Q: Which surface of the target, a MutT/NUDIX family protein from Paracoccus, does this 92-residue minibinder cover?

Target: MTQDQAAGAPETAPCHSASFHGAKLLLIHDGALLTALRDNFPHIPFPHHWDLPGGGREGGESPVACARRELFEEFGLDLAPARMTGRSYPAVGAPGQVSWFFRGEITAAEIAAIRFGEEGECWQMMPIADYLAHPKAVPHFKTRVRDALGL

Starting binder: MKTLEEILKIIEAHFKFLEEQKEKVRKSGKSEENLKELEELEKLEKILNEYKEIIEKIPGGDPEILDMQFERLQMTIYERYDKVIKRRRRRR

Folding the sequences together gives this model.
Amino acid sequence: MTQDQAAGAPETAPCHSASFHGAKLLLIHDGALLTALRDNFPHIPFPHHWDLPGGGREGGESPVACARRELFEEFGLDLAPARMTGRSYPAVGAPGQVSWFFRGEITAAEIAAIRFGEEGECWQMMPIADYLAHPKAVPHFKTRVRDALGL
Amino acid sequence: MKTLEEILKIIEAHFKFLEEQKEKVRKSGKSEENLKELEELEKLEKILNEYKEIIEKIPGGDPEILDMQFERLQMTIYERYDKVIKRRRRRR
Repeated sequence: MTQDQAAGAPETAPCHSASFHGAKLLLIHDGALLTALRDNFPHIPFPHHWDLPGGGREGGESPVACARRELFEEFGLDLAPARMTGRSYPAVGAPGQVSWFFRGEITAAEIAAIRFGEEGECWQMMPIADYLAHPKAVPHFKTRVRDALGL
Repeated sequence: MKTLEEILKIIEAHFKFLEEQKEKVRKSGKSEENLKELEELEKLEKILNEYKEIIEKIPGGDPEILDMQFERLQMTIYERYDKVIKRRRRRR
């Protein structure tokens, strides 16, 4: 079968999984990322940290469908699949599954049309350099941002 | 950096929250969806216990190792918690 199912070995072939844990979006405009500040509750992970749009898989949805559903729920934005470029990575909290990260460009008009949902305290377009240096950005996602941008 | 006491307090808040969620699911009946949700909550509790033990046993309470392990815990539970919180919110 495919080499990407060789568990526990260093990756020597493209990672493949029939199962994914969640999807995140790296949405860029003019050198800045769309981010949201997580609620400050002591019982959640990374309270009051800057987070990326996205979330966990629901039902039997595809990775693209998951990312689009989460983006719409959280920001009121809908991004056509052709505008999204995805990459999967081993999921940190779910051995044997992957997490998807989708890079896309959004417009000033789309940013102006954001309707922020009930999750999180606020949102901003954060300059990429500021996100990567931010002590309160979810640290695991910094690696994904660097990878998507060739940094 | 958080102290050991602060981290253990946070972990206890996570346990309290997860126990509350399990009780809500138990009250909702024994549907296939609810049994699956209880399984996920129990997985989260197991992860919390494993990290609590690691953190409590860090030699000399080294602050850098403590911070690293607590960060790893948060990364490990992040997406599972997100599913739990969003799922309960939608059911209301």

A: Mostly loops. The binder's first helix meets the target's loop around His43. Its third helix runs from a largely nonpolar patch around the target's Phe46 and His140, past Lys24 and Asp51, to an acidic area around Glu70. All structures and effects here are computed by a model that predicts and assesses the interface, and none is measured.

Q: The first step is Arg72Glu with Met75Leu, in the third helix. Arg72 grazes the target's Val92, while Met75 rests against its Phe46, Val92 and His140. Does the pair leave binding unchanged?

A: No, predicted binding drops sharply, so the starting design remains the baseline. The variant cannot be placed reliably, which leaves no contacts to show which mutation is responsible.

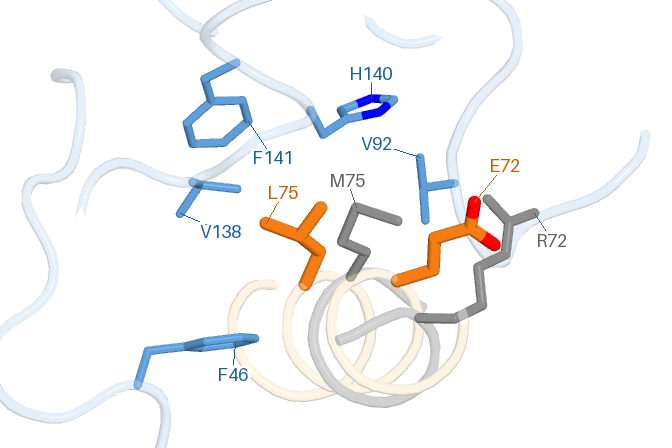
Met75Leu and Arg72Glu near the target's Phe46, Val92 and His140, with old side chains gray, new ones orange and target residues blue. Each close-up shows one of several predicted models, with close polar atoms joined by dashes; the discussion ignores those that don't recur across predictions.

Q: Next, Met75Tyr comes with Arg90Trp. Arg90 forms salt bridges with the target's Glu58 and Glu73, though it lies near the like-charged Arg69. Briefly, what happens to binding?

A: It is predicted to suffer badly, and no dependable pose emerges. A bulky ring may crowd position 75, and tryptophan cannot form salt bridges, but the two effects are not separated.

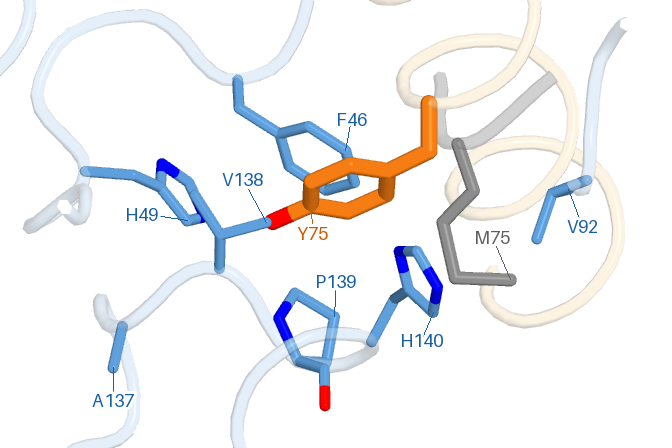
Met75Tyr, overlaid on the baseline pose, among the target's Phe46, Val92 and His140.

Q: In the first helix, His14 hydrogen-bonds to the target's His43 backbone and touches Ile44 and Pro45. Arg80 bonds to the target's Gly93 backbone, and Lys86 pairs with its Glu70, Glu74 and Glu119. Do His14Leu, Arg80Leu and Lys86Ala together strengthen or weaken the complex?

A: They weaken it greatly in the model. Leu14 only leans on the target's His43, Leu80 just brushes its His21, and Ala86 has no lasting partner. Removing so many polar links probably explains the drop.

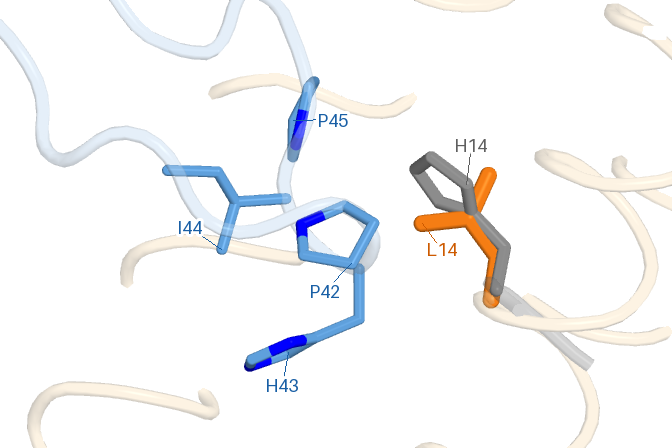
His14Leu beside the target's Pro42, His43, Ile44 and Pro45.

Q: Ala13 touches the target's Pro42 and His43, and Ile85 its Ile44. Gln74 lies against the target's Pro45 and Phe46, bonding to the latter's backbone. How would you describe the impact of Ala13Thr, Gln74Lys and Ile85Val?

A: Strongly negative, most likely, and the prediction settles on no clear arrangement. All three positions face the same target loop, so the fit there may be disturbed.

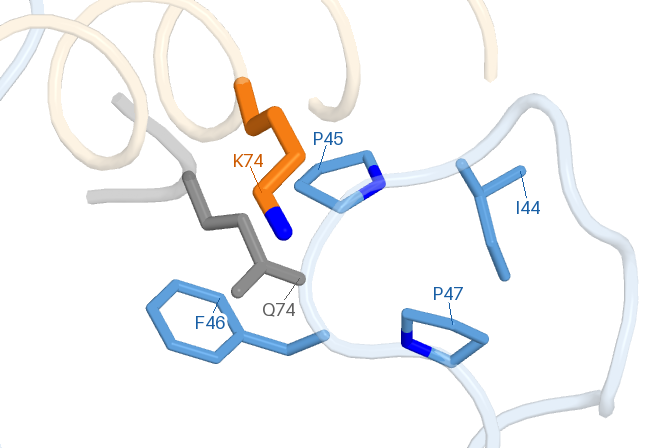
Gln74Lys near the target's Ile44, Pro45, Phe46 and Pro47.

Q: In the third helix, Asp67 has no steady partner, and Arg72 only skims the target's Val92. True or false: the Asp67Glu, Arg72Lys variant would outperform the baseline.

A: True, it is predicted to bind better and becomes the baseline. Glu67 and Lys72 keep the same charges and make no new contacts, so their own interactions do not explain the gain. Elsewhere, Thr76 reaches the target's Gly93 and Glu79 bonds to its Val92 backbone, while some other contacts lapse. The helix may sit a little differently.

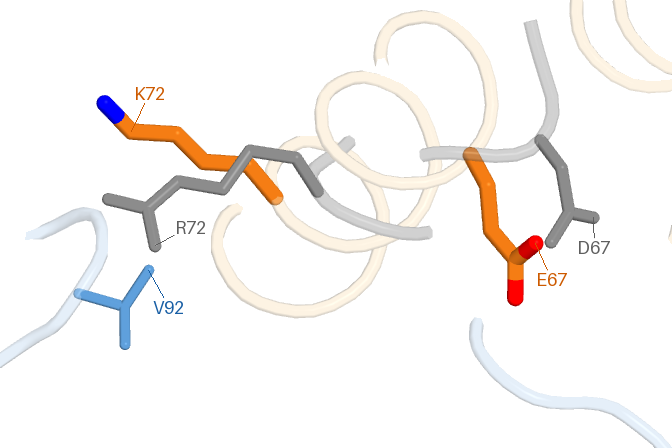
Arg72Lys and Asp67Glu with the target's Val92.

Q: In this baseline, Thr76 touches the target's Gly93, Asp82 forms a salt bridge with its Arg38 and touches Pro45, and Ile85 meets its Ile44. Do Thr76His, Asp82Asn and Ile85Val leave binding unchanged?

A: No, modelled binding goes up, and all three are carried forward. His76 covers the target's Val92 as well as Gly93, Asn82 hydrogen-bonds to its Arg38, and Val85 scarcely reaches its Ile44. Glu79 shifts its bond to the target's Gly56 backbone. Broader packing at 76 or a neutral group at 82 could help, though neither is isolated.

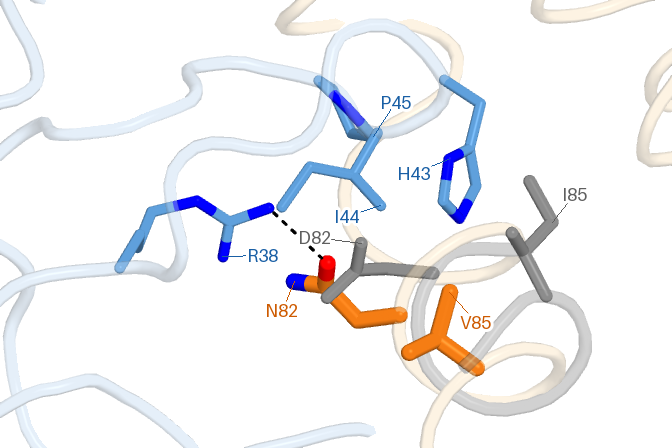
Asp82Asn and Ile85Val near the target's Arg38, Ile44 and Pro45.

Q: Met75 now nestles among the target's Phe46, Val92, His140 and Phe141. Briefly: Met75Glu alone, and binding?

A: It impairs predicted binding severely, leaving no trustworthy pose. A likely reason is the cost of stripping water from a charged group to put it in a mostly nonpolar pocket.

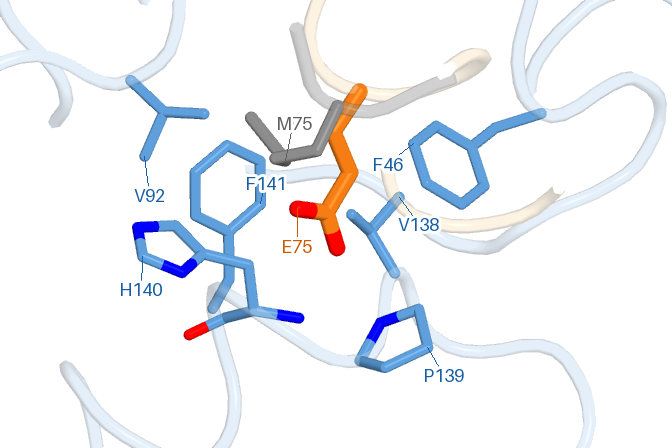
Met75Glu, overlaid on the baseline pose, among the target's Phe46, Val92, His140 and Phe141.

Q: Flanking Met75 and its pocket, Glu71 touches the target's Phe46 and Pro139, and Glu79 its His21, Gly55 and Gly56. Do Glu71Asp, Met75Lys and Glu79Asp strengthen or weaken the complex?

A: The computed complex is much weaker, and its geometry is uncertain. Lysine may suit the pocket as poorly as glutamate, but the two shortened acids could also contribute.

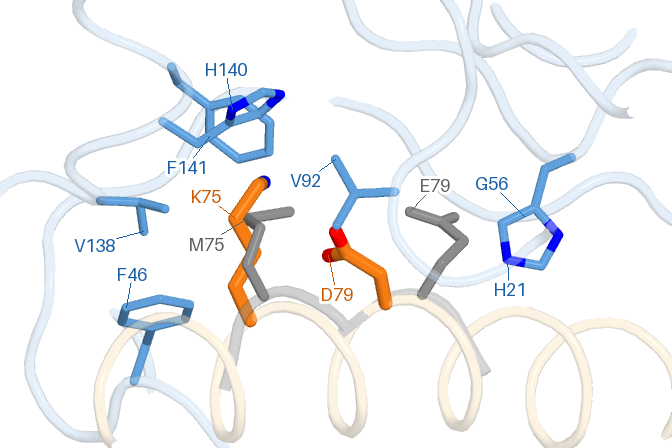
Met75Lys and Glu79Asp, overlaid on the baseline pose, near the target's His21, Phe46, Gly56 and His140.

Q: Tyr78 hydrogen-bonds to the target's Lys24 and Asp51 and presses against its Arg38, Phe46 and Phe141. Glu79 holds the target's Gly56 backbone. What is the impact of Tyr78Met with Glu79Arg?

A: Very negative, most likely, with no convincing placement in the model. Methionine lacks tyrosine's ring and hydroxyl, and arginine reverses the charge next door. Either could disrupt the centre of the interface.

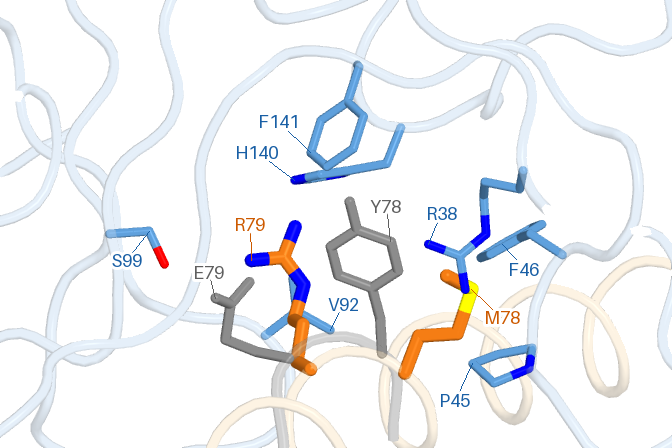
Tyr78Met and Glu79Arg, overlaid on the baseline pose, near the target's Arg38, Phe46, Ser99 and Phe141.

Q: Glu79Asp on its own shortens the side chain that reaches the target's His21, Gly55 and Gly56. True or false: it would outperform the baseline.

A: False, it is expected to underperform. Asp79 still touches the target's His21 but loses both glycines, including the backbone bond. Elsewhere, His14 loses its bond to the target's His43. Since the charge is unchanged, reach seems to matter here.

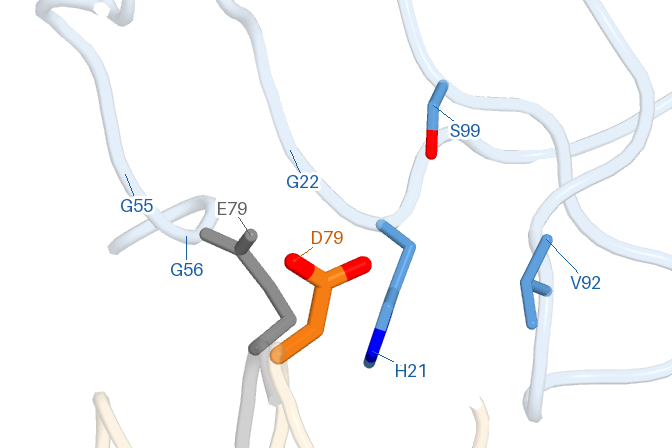
Glu79Asp near the target's His21, Gly55 and Gly56.

Q: Phe17, in the first helix, rests on the target's His43, and Met75 fills the pocket by its Phe46. Does Phe17His with Met75Leu leave binding unchanged?

A: No, predicted binding falls steeply. His17 still meets the target's His43. Leu75 keeps the target's Phe46 and His140 but misses Val92 and Phe141, and Glu79 lets go of the glycines. Branched leucine may fit less well than flexible methionine, though the change at 17 may share the blame.

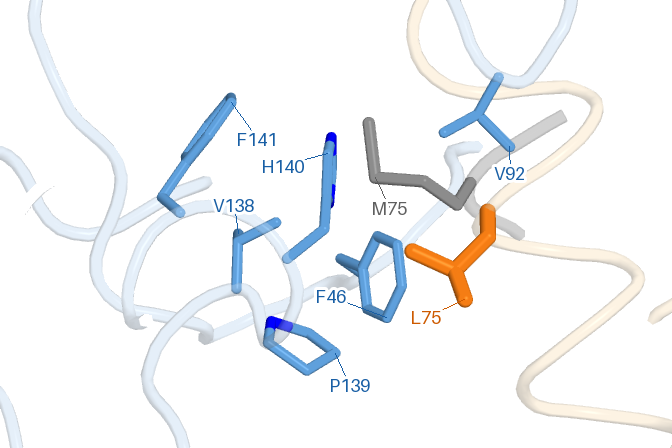
Met75Leu among the target's Phe46, Val92, His140 and Phe141.

Q: Ala13 currently touches the target's His43, and Glu71 its Phe46 and Pro139. In brief, what do Ala13Glu and Glu71Gln do to binding?

A: They impair it heavily in the prediction, which offers no reliable pose. Glutamate may be too large for position 13, or the charge at 71 may matter, but this pair cannot say which.

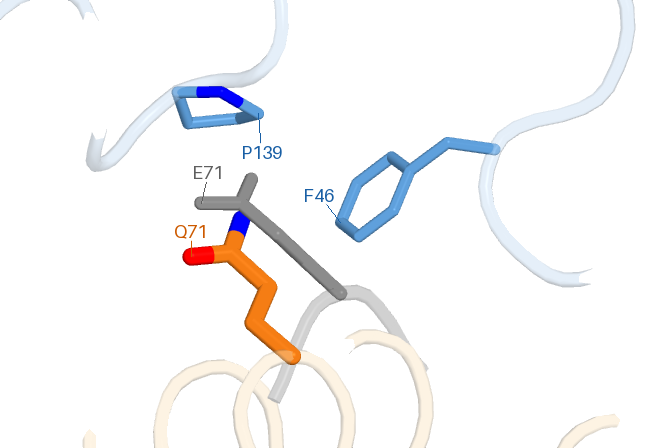
Glu71Gln beside the target's Phe46 and Pro139.

Q: His14 bonds to the target's His43 backbone and sits against both His43 and Ile44. Does His14Gln strengthen or weaken the complex?

A: It strengthens the modelled complex and joins the baseline. Gln14 keeps the bond and the packing with the target's His43, while giving up Ile44. Tyr81 gains a hydrogen bond to that same histidine, and Tyr78 reaches the target's His140. However, Gln74 loses its backbone bond, and Met75 loses the target's Val92 and Phe141. Glutamine may preserve the useful polar link while letting the tyrosines settle better.

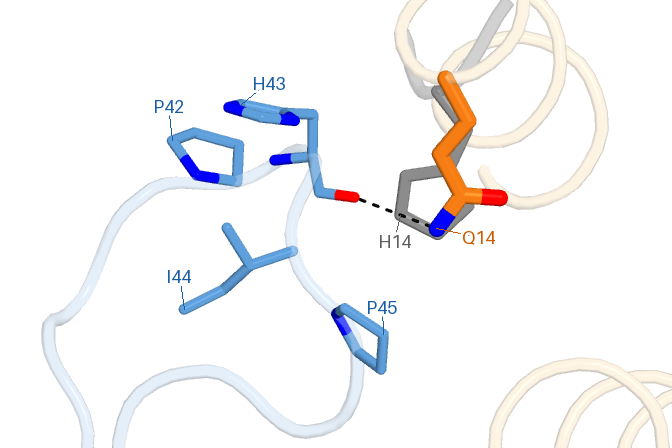
His14Gln beside the target's Pro42, His43, Ile44 and Pro45.

Q: Phe17 leans on the target's His43, Glu79 bonds to its Gly56 backbone, and Asn82 to its Arg38. How would you describe the impact of Phe17Trp, Glu79Gln and Asn82Leu?

A: Very negative, according to the prediction. Trp17 adds a hydrogen bond to the target's His43, but Gln79 swaps the glycines for the target's Val92 and Gly93 backbone. Leu82 touches the target's Gly55 and loses its Arg38. The lost links may outweigh the new ones, though no single mutation can be blamed.

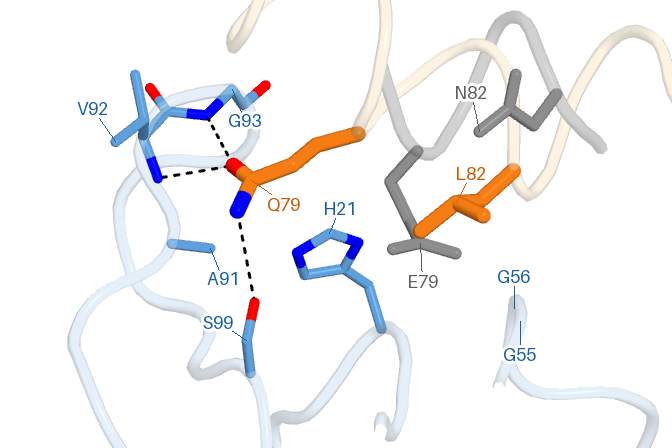
Glu79Gln and Asn82Leu near the target's His21, Gly55, Gly56, Val92 and Gly93.

Q: Gln74 still lies against the target's Pro45 and Phe46. True or false: the Gln74Phe variant would outperform the baseline.

A: False, it is predicted to fall far behind, and its position on the target is uncertain. Although the neighbours are nonpolar, there may be no room for a rigid ring.

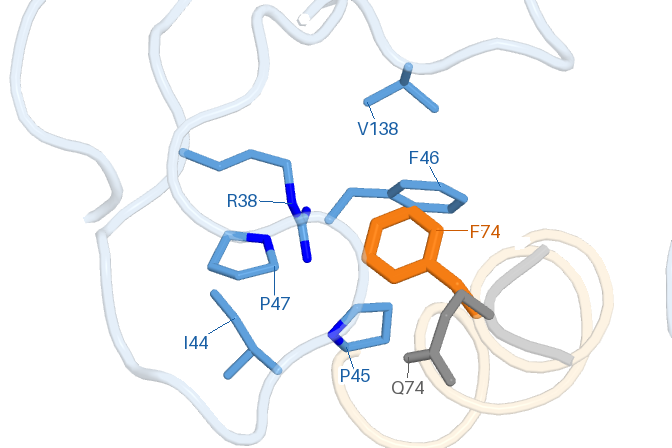
Gln74Phe, overlaid on the baseline pose, near the target's Pro45, Phe46 and Pro47.

Q: Which design is best overall?

A: The one carrying His14Gln, Asp67Glu, Arg72Lys, Thr76His, Asp82Asn and Ile85Val. It is predicted to bind far better than the start, with a confidently modelled interface.

Final binder: MKTLEEILKIIEAQFKFLEEQKEKVRKSGKSEENLKELEELEKLEKILNEYKEIIEKIPGGDPEILEMQFEKLQMHIYERYNKVVKRRRRRR

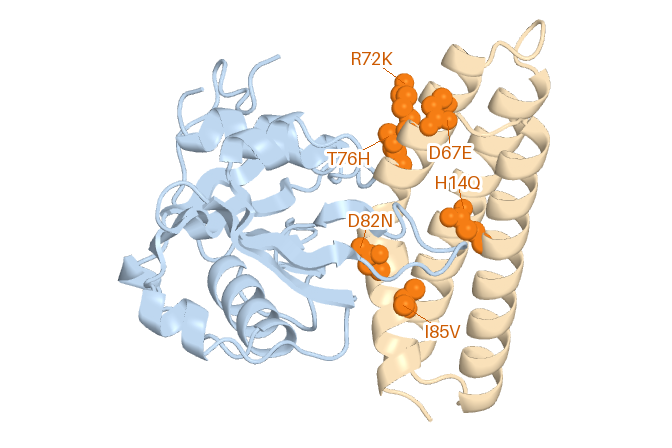
The whole final complex, with the target pale blue, the binder pale orange and the mutated side chains as orange spheres.

Q: What does this target want from a binder?

A: The predictions favor a third helix with flexible, nonpolar methionine at 75 against the target's Phe46 and His140, tyrosine at 78 bonding to its Lys24 and Asp51, and glutamate at 79, long enough to reach its Gly56. They also favor neutral polar side chains at 14, 74 and 82, and positive ones at 86 and 90 facing the target's acids, although the evidence for 78, 82, 86 and 90 comes from combined mutations. They argue against a charge at 75, a bulky ring at 74 and a shorter acid at 79.